Q: The target is an LprI-like N-terminal domain protein from Lysobacter: MTRPSYDHCLEQTEGVTPAIQECVDTEYEYQDKRLNDAYKALLTKLPQERHDGLREQQRAWIKKRDADCDTGPEPGQGQTLEANACLVDMTAARAGELEAMLAGA

The starting nanobody, numbered sequentially, is: QVKLEESGGGSVQAGGSLRLSCAASGHTSLFGDWGWFRQVPGKEREGVARIERIFDETWYADSVRDRFTISQDNAKNTVYLQMNSLKLEDTAIYYCTLAQPPRYLSSSSYTVWGQGTQVTVSS

Co-folded model of the target and the binder:
Amino acid sequence: MTRPSYDHCLEQTEGVTPAIQECVDTEYEYQDKRLNDAYKALLTKLPQERHDGLREQQRAWIKKRDADCDTGPEPGQGQTLEANACLVDMTAARAGELEAMLAGA
Amino acid sequence: QVKLEESGGGSVQAGGSLRLSCAASGHTSLFGDWGWFRQVPGKEREGVARIERIFDETWYADSVRDRFTISQDNAKNTVYLQMNSLKLEDTAIYYCTLAQPPRYLSSSSYTVWGQGTQVTVSS
Repeated sequence: MTRPSYDHCLEQTEGVTPAIQECVDTEYEYQDKRLNDAYKALLTKLPQERHDGLREQQRAWIKKRDADCDTGPEPGQGQTLEANACLVDMTAARAGELEAMLAGA
Repeated sequence: QVKLEESGGGSVQAGGSLRLSCAASGHTSLFGDWGWFRQVPGKEREGVARIERIFDETWYADSVRDRFTISQDNAKNTVYLQMNSLKLEDTAIYYCTLAQPPRYLSSSSYTVWGQGTQVTVSS
């Protein structure tokens, strides 16, 4: 789901917070682009009557992402990093799901 | 890394219309929101309008409701603000914004701001 370069980047940080955040940000940008591209392609390829269903699925996914990756109020640095990694993983998984839907359309 | 560039500002007589545009360069998430804010010198910035990129849901400040319309063209990474029936009190610097997903809000708000465009309404 995430790229091997993400795992490699994390291994090289030696636990240094700014280095970890850089790895996460780079992977997030890649996975978010995947997700954006797949969603746009689905809207183009699917007939208009299917668009509301896709939007509802995406609203549900956003609610699940926010619940699963929730830090609660006033997070510490470690909780923020954990939430950011969670966002990367959720985004990579969802991008793959939409790409599979696109291949089947 | 995202940069926003506003255009379309200028001078107009009261009752007239202007259309603002804002284009983003760099990677942007469909799960963020476009916004327009304005600021009169010496006063706080105030929200004018907002649109969710993926869901097209809009919000307007009461002072501009029914006169201003926010819209977007996500294929062009561009947001617009159509301003009709302009009043003297609409004179301000207008800023476009792009609010990113929550992970960029760790210890502070993560909202990208344009440099602003002047709108001047005269009687």

How does it sit?

A: It rests against the target's helices. In CDR1, His27 and Ser29 hydrogen-bond to target Asp32, Leu30 lies against target Asn36 and Lys40, and Phe31 meets target Leu35, Gln58 and Ile62. In CDR2, Ile54 touches target Tyr39, Phe55 covers target Arg59 and Ile62, and Glu57 forms a salt bridge with that arginine. All structures and mutation effects here are inferred from predictions, not measured.

Q: What happens with Phe31 to Ala, Arg103 to Tyr and Tyr110 to Phe?

A: This mutant is a better predicted binder and becomes the parent sequence. In CDR3, Arg103 only grazed the target, whereas tyrosine packs against target Tyr28 and Leu87. Ala31 gives up the phenylalanine's packing, position 110 has no steady contact either way, and the pose shifts. The new aromatic contact may outweigh the loss, but the mutations are not separated.

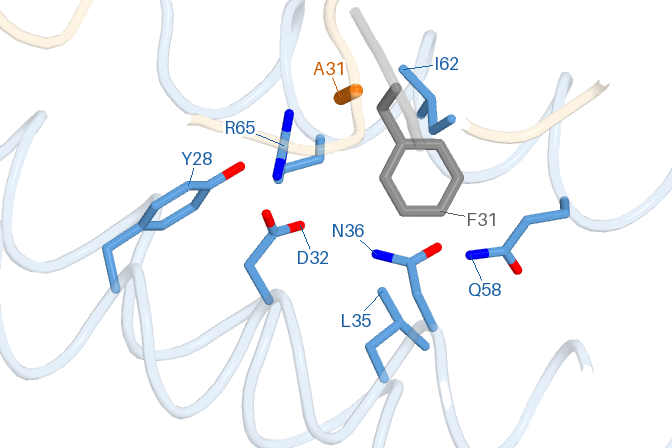
Phe31 to Ala near target Leu35, Gln58 and Ile62, with the old side chain gray, the new one orange and target residues blue. Here and below, any dashes link polar atoms that lie close in one sampled model; a bond that most other predictions lack is treated as absent in the text.

Q: What about Leu30 to Ile, Phe55 to Asp and Tyr103 to Arg?

A: Binding is predicted to weaken greatly, and no reliable pose emerges. In the parent sequence, Leu30 touches target Asp32 and Asn36, while Phe55 and Tyr103 each provide a ring for packing. Replacing both rings with charges plausibly costs that support.

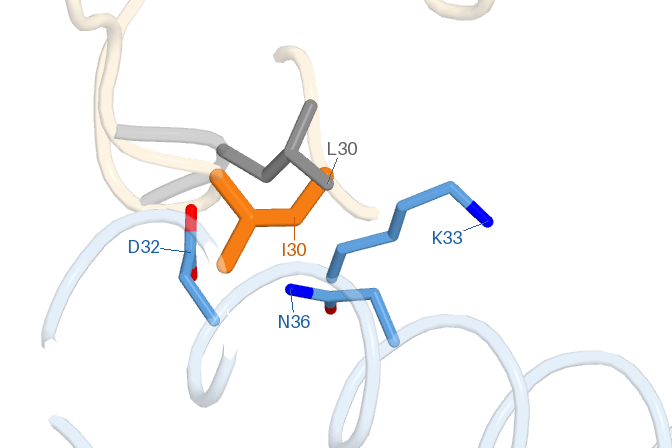
Leu30 to Ile, overlaid on the parent sequence's pose, near target Asp32, Lys33 and Asn36.

Q: And just Phe55 to Asp with Tyr103 to Arg?

A: It also falls far behind in the prediction, without a dependable pose, so the loss does not require Ile30. Phe55 spans target Tyr39, Arg55, Gln58, Arg59 and Ile62, a surface a short carboxylate could hardly cover. The simultaneous loss of Tyr103 may matter too.

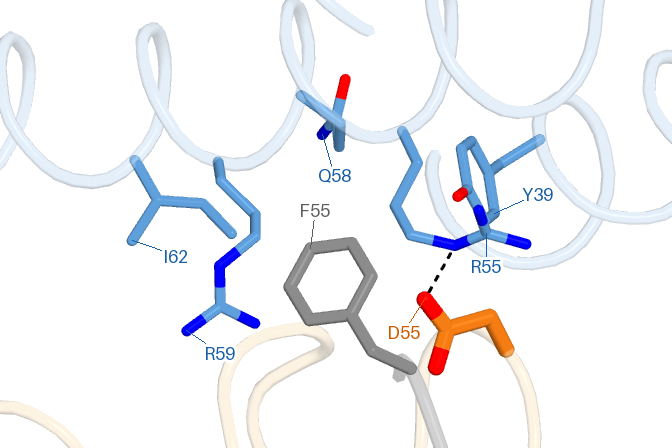
Phe55 to Asp near target Tyr39, Arg55, Gln58, Arg59 and Ile62.

Q: What does Ser106 to Arg do?

A: It makes a much poorer predicted binder, with no convincing placement. This CDR3 serine has no steady target contact, so lost contacts do not explain the result. A long, charged side chain might disturb the loop.

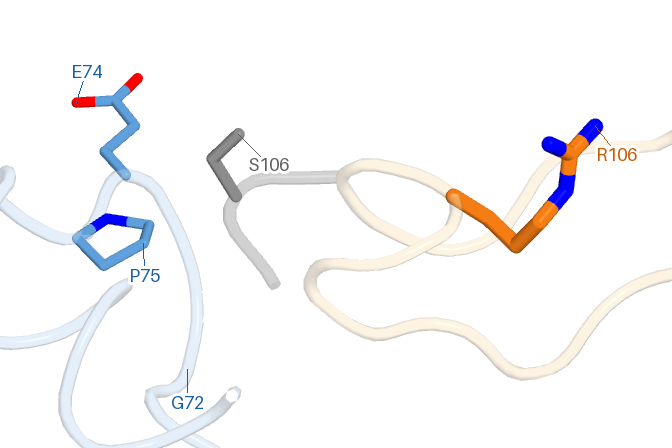
Ser106 to Arg, overlaid on the parent sequence's pose, near target Gly72, Glu74 and Pro75.

Q: How about Ala31 to Phe with Asp33 to Thr?

A: The pair is predicted to strengthen binding greatly, and both carry into the parent sequence. Alanine only brushed the target, but the restored ring packs against target Leu35, Tyr39, Gln58 and Ile62. The pose shifts, and binder His27 and Ser29 hydrogen-bond to target Asp32 again. Filling that largely hydrophobic patch is an appealing explanation, though Thr33, which has no steady contact, could help indirectly.

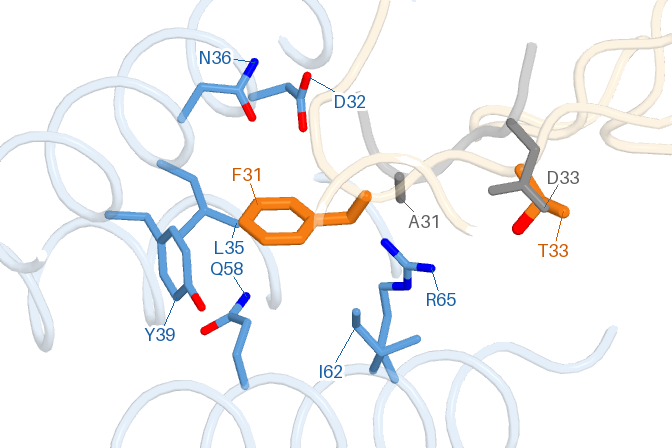
Ala31 to Phe and Asp33 to Thr near target Leu35, Tyr39, Gln58 and Ile62.

Q: What comes of Tyr103 to Phe?

A: The mutant comes out far behind in the prediction. Tyr103 now hydrogen-bonds to the backbone of target Cys69 and packs against target Thr71, Thr80, Ala83, Asn84 and Leu87. Phenylalanine lies against target Asp25 and Tyr28 instead, and neighbouring binder Pro102 loses its packing. Since only the hydroxyl is removed, it probably helps seat the ring.

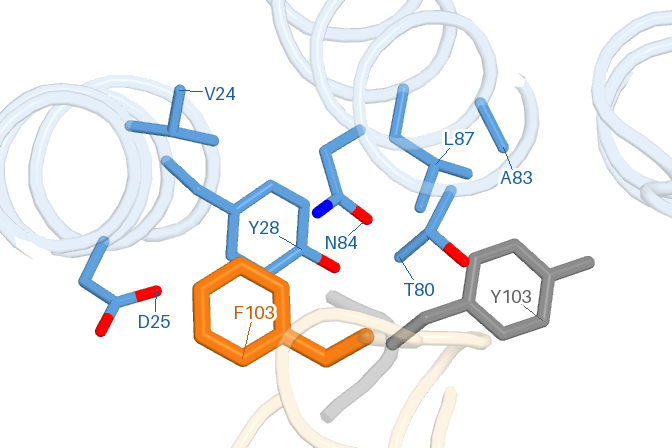
Tyr103 to Phe near target Asp25, Tyr28, Thr80, Asn84 and Leu87.

Q: And Ser29 to Asn?

A: Predicted binding weakens sharply. Asparagine keeps the hydrogen bond to target Asp32, but the pose shifts. Binder His27 loses packing against target Glu29 and Asp32, and binder Pro101 leaves target Tyr28. The larger side chain may make the same bond only by displacing the nanobody.

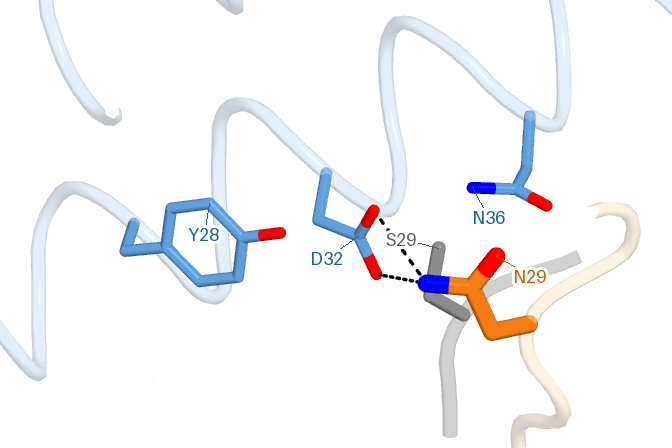
Ser29 to Asn near target Tyr28, Asp32 and Asn36.

Q: What about Ser29 to Asp?

A: This is a far poorer predicted binder, with no trustworthy pose. Aspartate is also larger than serine, and it replaces a hydrogen-bond donor with a negative charge beside target Asp32. Both results suggest a small donor suits this spot.

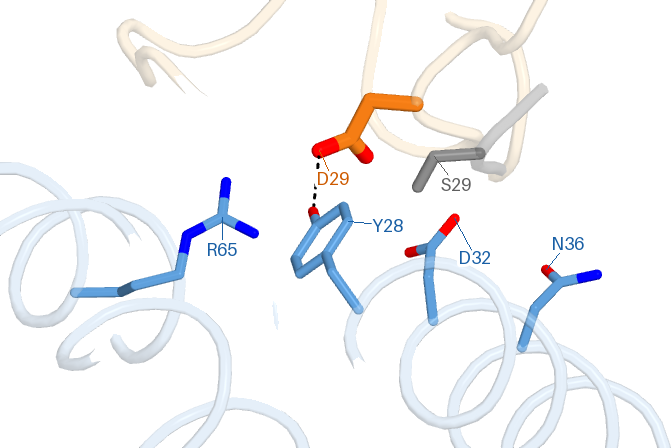
Ser29 to Asp near target Tyr28, Asp32, Asn36 and Arg65.

Q: How does Tyr103 to Val fare?

A: It trails far behind in the prediction. Valine keeps only the packing against target Asn84 and Leu87. The pose shifts, and binder Pro102 and Leu105 lose contacts too. Lacking tyrosine's reach and hydroxyl, valine seems unable to hold the loop in place.

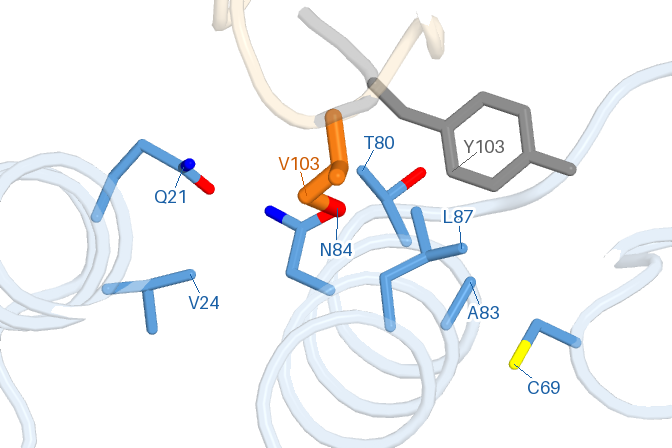
Tyr103 to Val near target Cys69, Thr80, Ala83, Asn84 and Leu87.

Q: What if Phe31 and Phe55 both go to Leu?

A: Binding is predicted to weaken greatly, and the pose becomes uncertain. Both rings press against target Gln58 and Ile62. Leucine is hydrophobic but smaller and not flat, so shape probably matters for at least one of them.

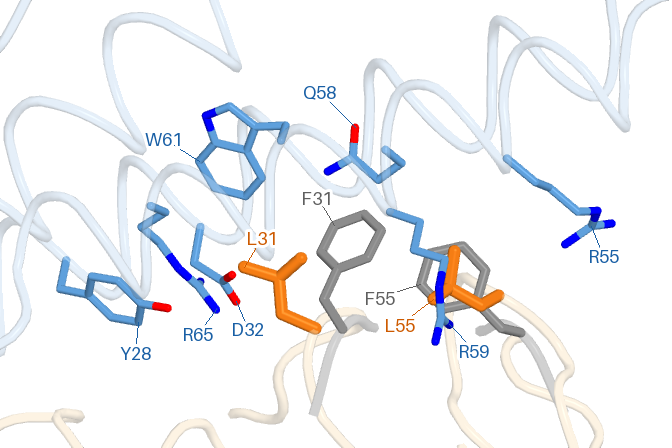
Phe31 to Leu and Phe55 to Leu near target Arg55, Gln58, Arg59 and Arg65.

Q: And Ile54 to Trp?

A: Predicted binding is about the same, so the parent sequence keeps isoleucine. Tryptophan retains the packing against target Tyr39, adds a hydrogen bond to it and reaches target Leu43. Meanwhile, binder Leu30 loses its backbone hydrogen bond to target Asn36. There appears to be room here, but gains and losses may cancel.

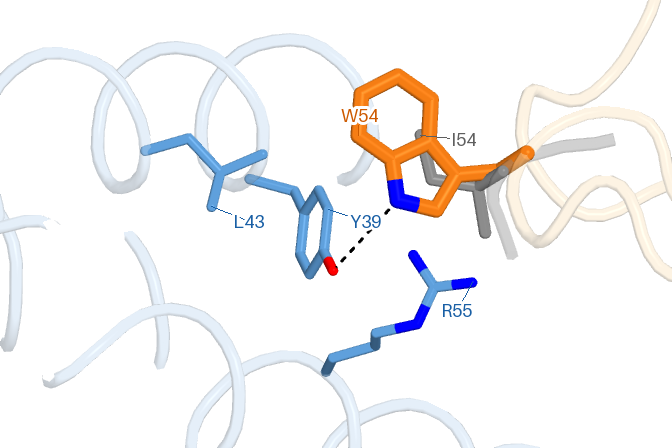
Ile54 to Trp near target Tyr39, Leu43 and Arg55.

Q: What happens with Phe55 to Ser and Pro101 to Val?

A: The result is a much poorer predicted binder. Of the ring's partners, serine keeps only target Arg59. Valine still meets target Tyr28 and Leu87 but loses target Arg65, and the pose shifts. Reduced packing or the loss of proline's rigidity could be responsible.

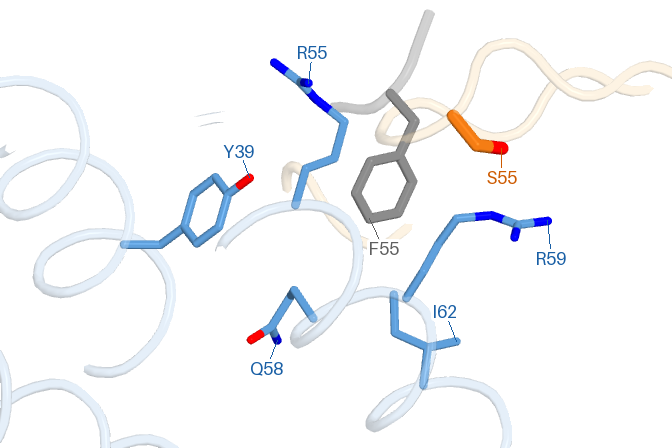
Phe55 to Ser near target Arg55, Gln58, Arg59 and Ile62.

Q: How about Phe55 to Asp with Tyr103 to His?

A: This mutant lands far behind in the prediction. Asp55 forms a salt bridge with target Arg59, but the ring's packing disappears, as does binder Glu52's bridge to that arginine. His103 merely skims target Gln21 and Asn84. A new charge pair apparently cannot compensate for losing both well-seated rings.

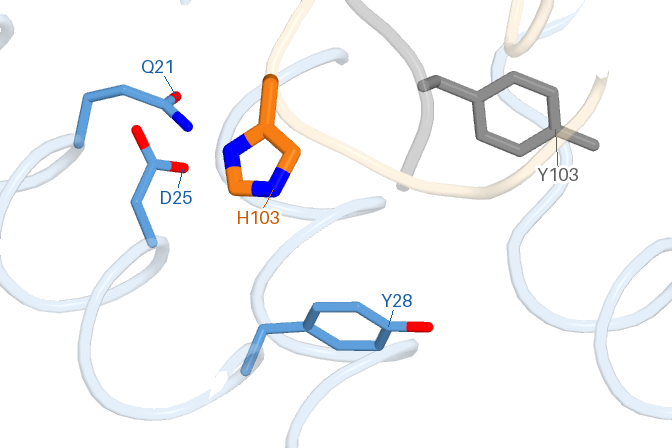
Tyr103 to His, with the old binder overlaid on the new pose, near target Gln21, Asp25 and Tyr28.

Q: What does Pro102 to Arg do?

A: It is predicted to weaken binding severely. Proline packs against target Tyr28 and Asn84, whereas arginine hardly reaches target Leu87. Binder Pro101, Tyr103 and Leu105 each lose some packing too, suggesting that proline shapes the loop for its neighbours.

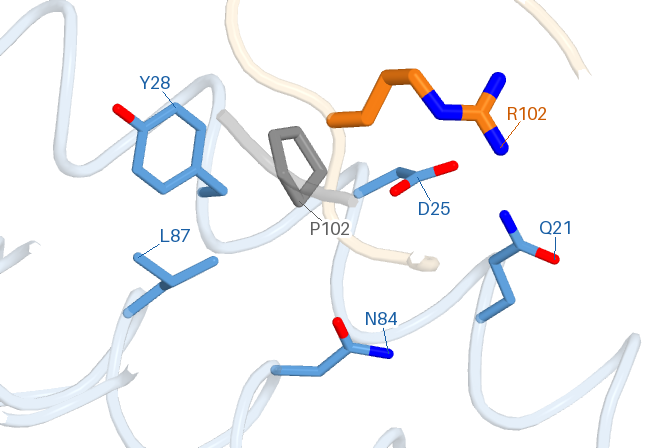
Pro102 to Arg near target Tyr28, Asn84 and Leu87.

Q: And Tyr104 to Arg?

A: It comes out ahead in the prediction and joins the parent sequence. Both side chains only graze target Thr80, while binder Pro102 gains packing against target Val24. The contacts explain little, though a subtle loop adjustment is possible.

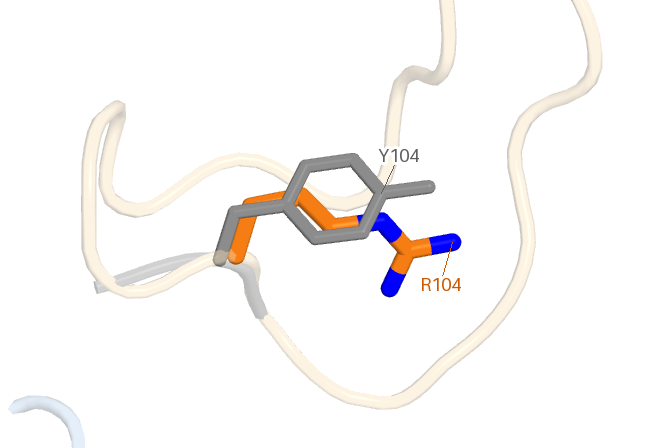
Tyr104 to Arg, with no target residue close enough to be drawn.

Q: What about Leu30 to Trp, Glu52 to Asn and Tyr103 to His?

A: Predicted binding is much weaker, and the nanobody adopts a different pose. Trp30 leaves target Asn36 and Lys40 for the patch around target Tyr28 and Leu87, normally occupied by CDR3. His103 moves to target Ile62, Lys63 and Asp66, and Asn52 loses the salt bridge to target Arg59. No single mutation can be blamed for the rearrangement.

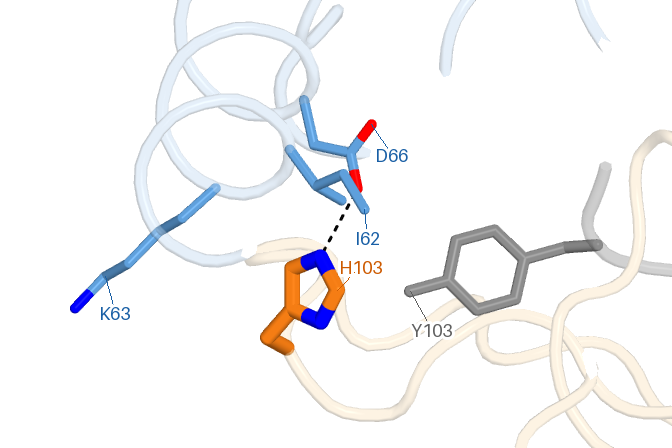
Tyr103 to His, with the old binder overlaid on the new pose, near target Ile62, Lys63 and Asp66.

Q: Which design is best overall?

A: The one carrying Asp33 to Thr, Arg103 to Tyr, Tyr104 to Arg and Tyr110 to Phe, with Phe31 restored. It is a far better predicted binder than the start, and its interface is modelled confidently: QVKLEESGGGSVQAGGSLRLSCAASGHTSLFGTWGWFRQVPGKEREGVARIERIFDETWYADSVRDRFTISQDNAKNTVYLQMNSLKLEDTAIYYCTLAQPPYRLSSSSFTVWGQGTQVTVSS

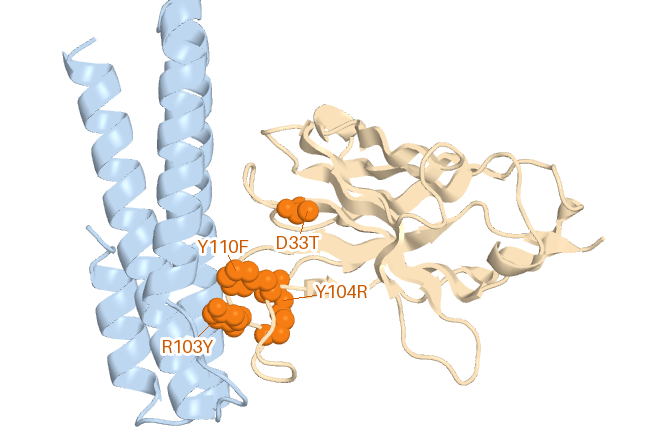
The whole final complex, with the target pale blue, the binder pale orange and side chains that differ from the start as orange spheres.

Q: What does this target want from a binder?

A: The predictions favor aromatic rings at binder positions 31 and 55, around target Gln58 and Ile62, and a small hydrogen-bond donor at 29, facing target Asp32. In CDR3, they favor tyrosine at 103, against target Thr80, Ala83, Asn84 and Leu87, with proline at 102 beside target Tyr28. Arginine is preferred to tyrosine at 104, and 54 accepts isoleucine or tryptophan. In the final model, binder Glu52 and Glu57 pair with target Arg59, while Pro101, Leu105 and Phe110 add packing.

The predictions argue against enlarging Ser29, removing Tyr103's hydroxyl or ring, and putting arginine at 102 or 106. Replacing Phe55 with something smaller also looks unfavorable, although it only ever changes alongside other mutations.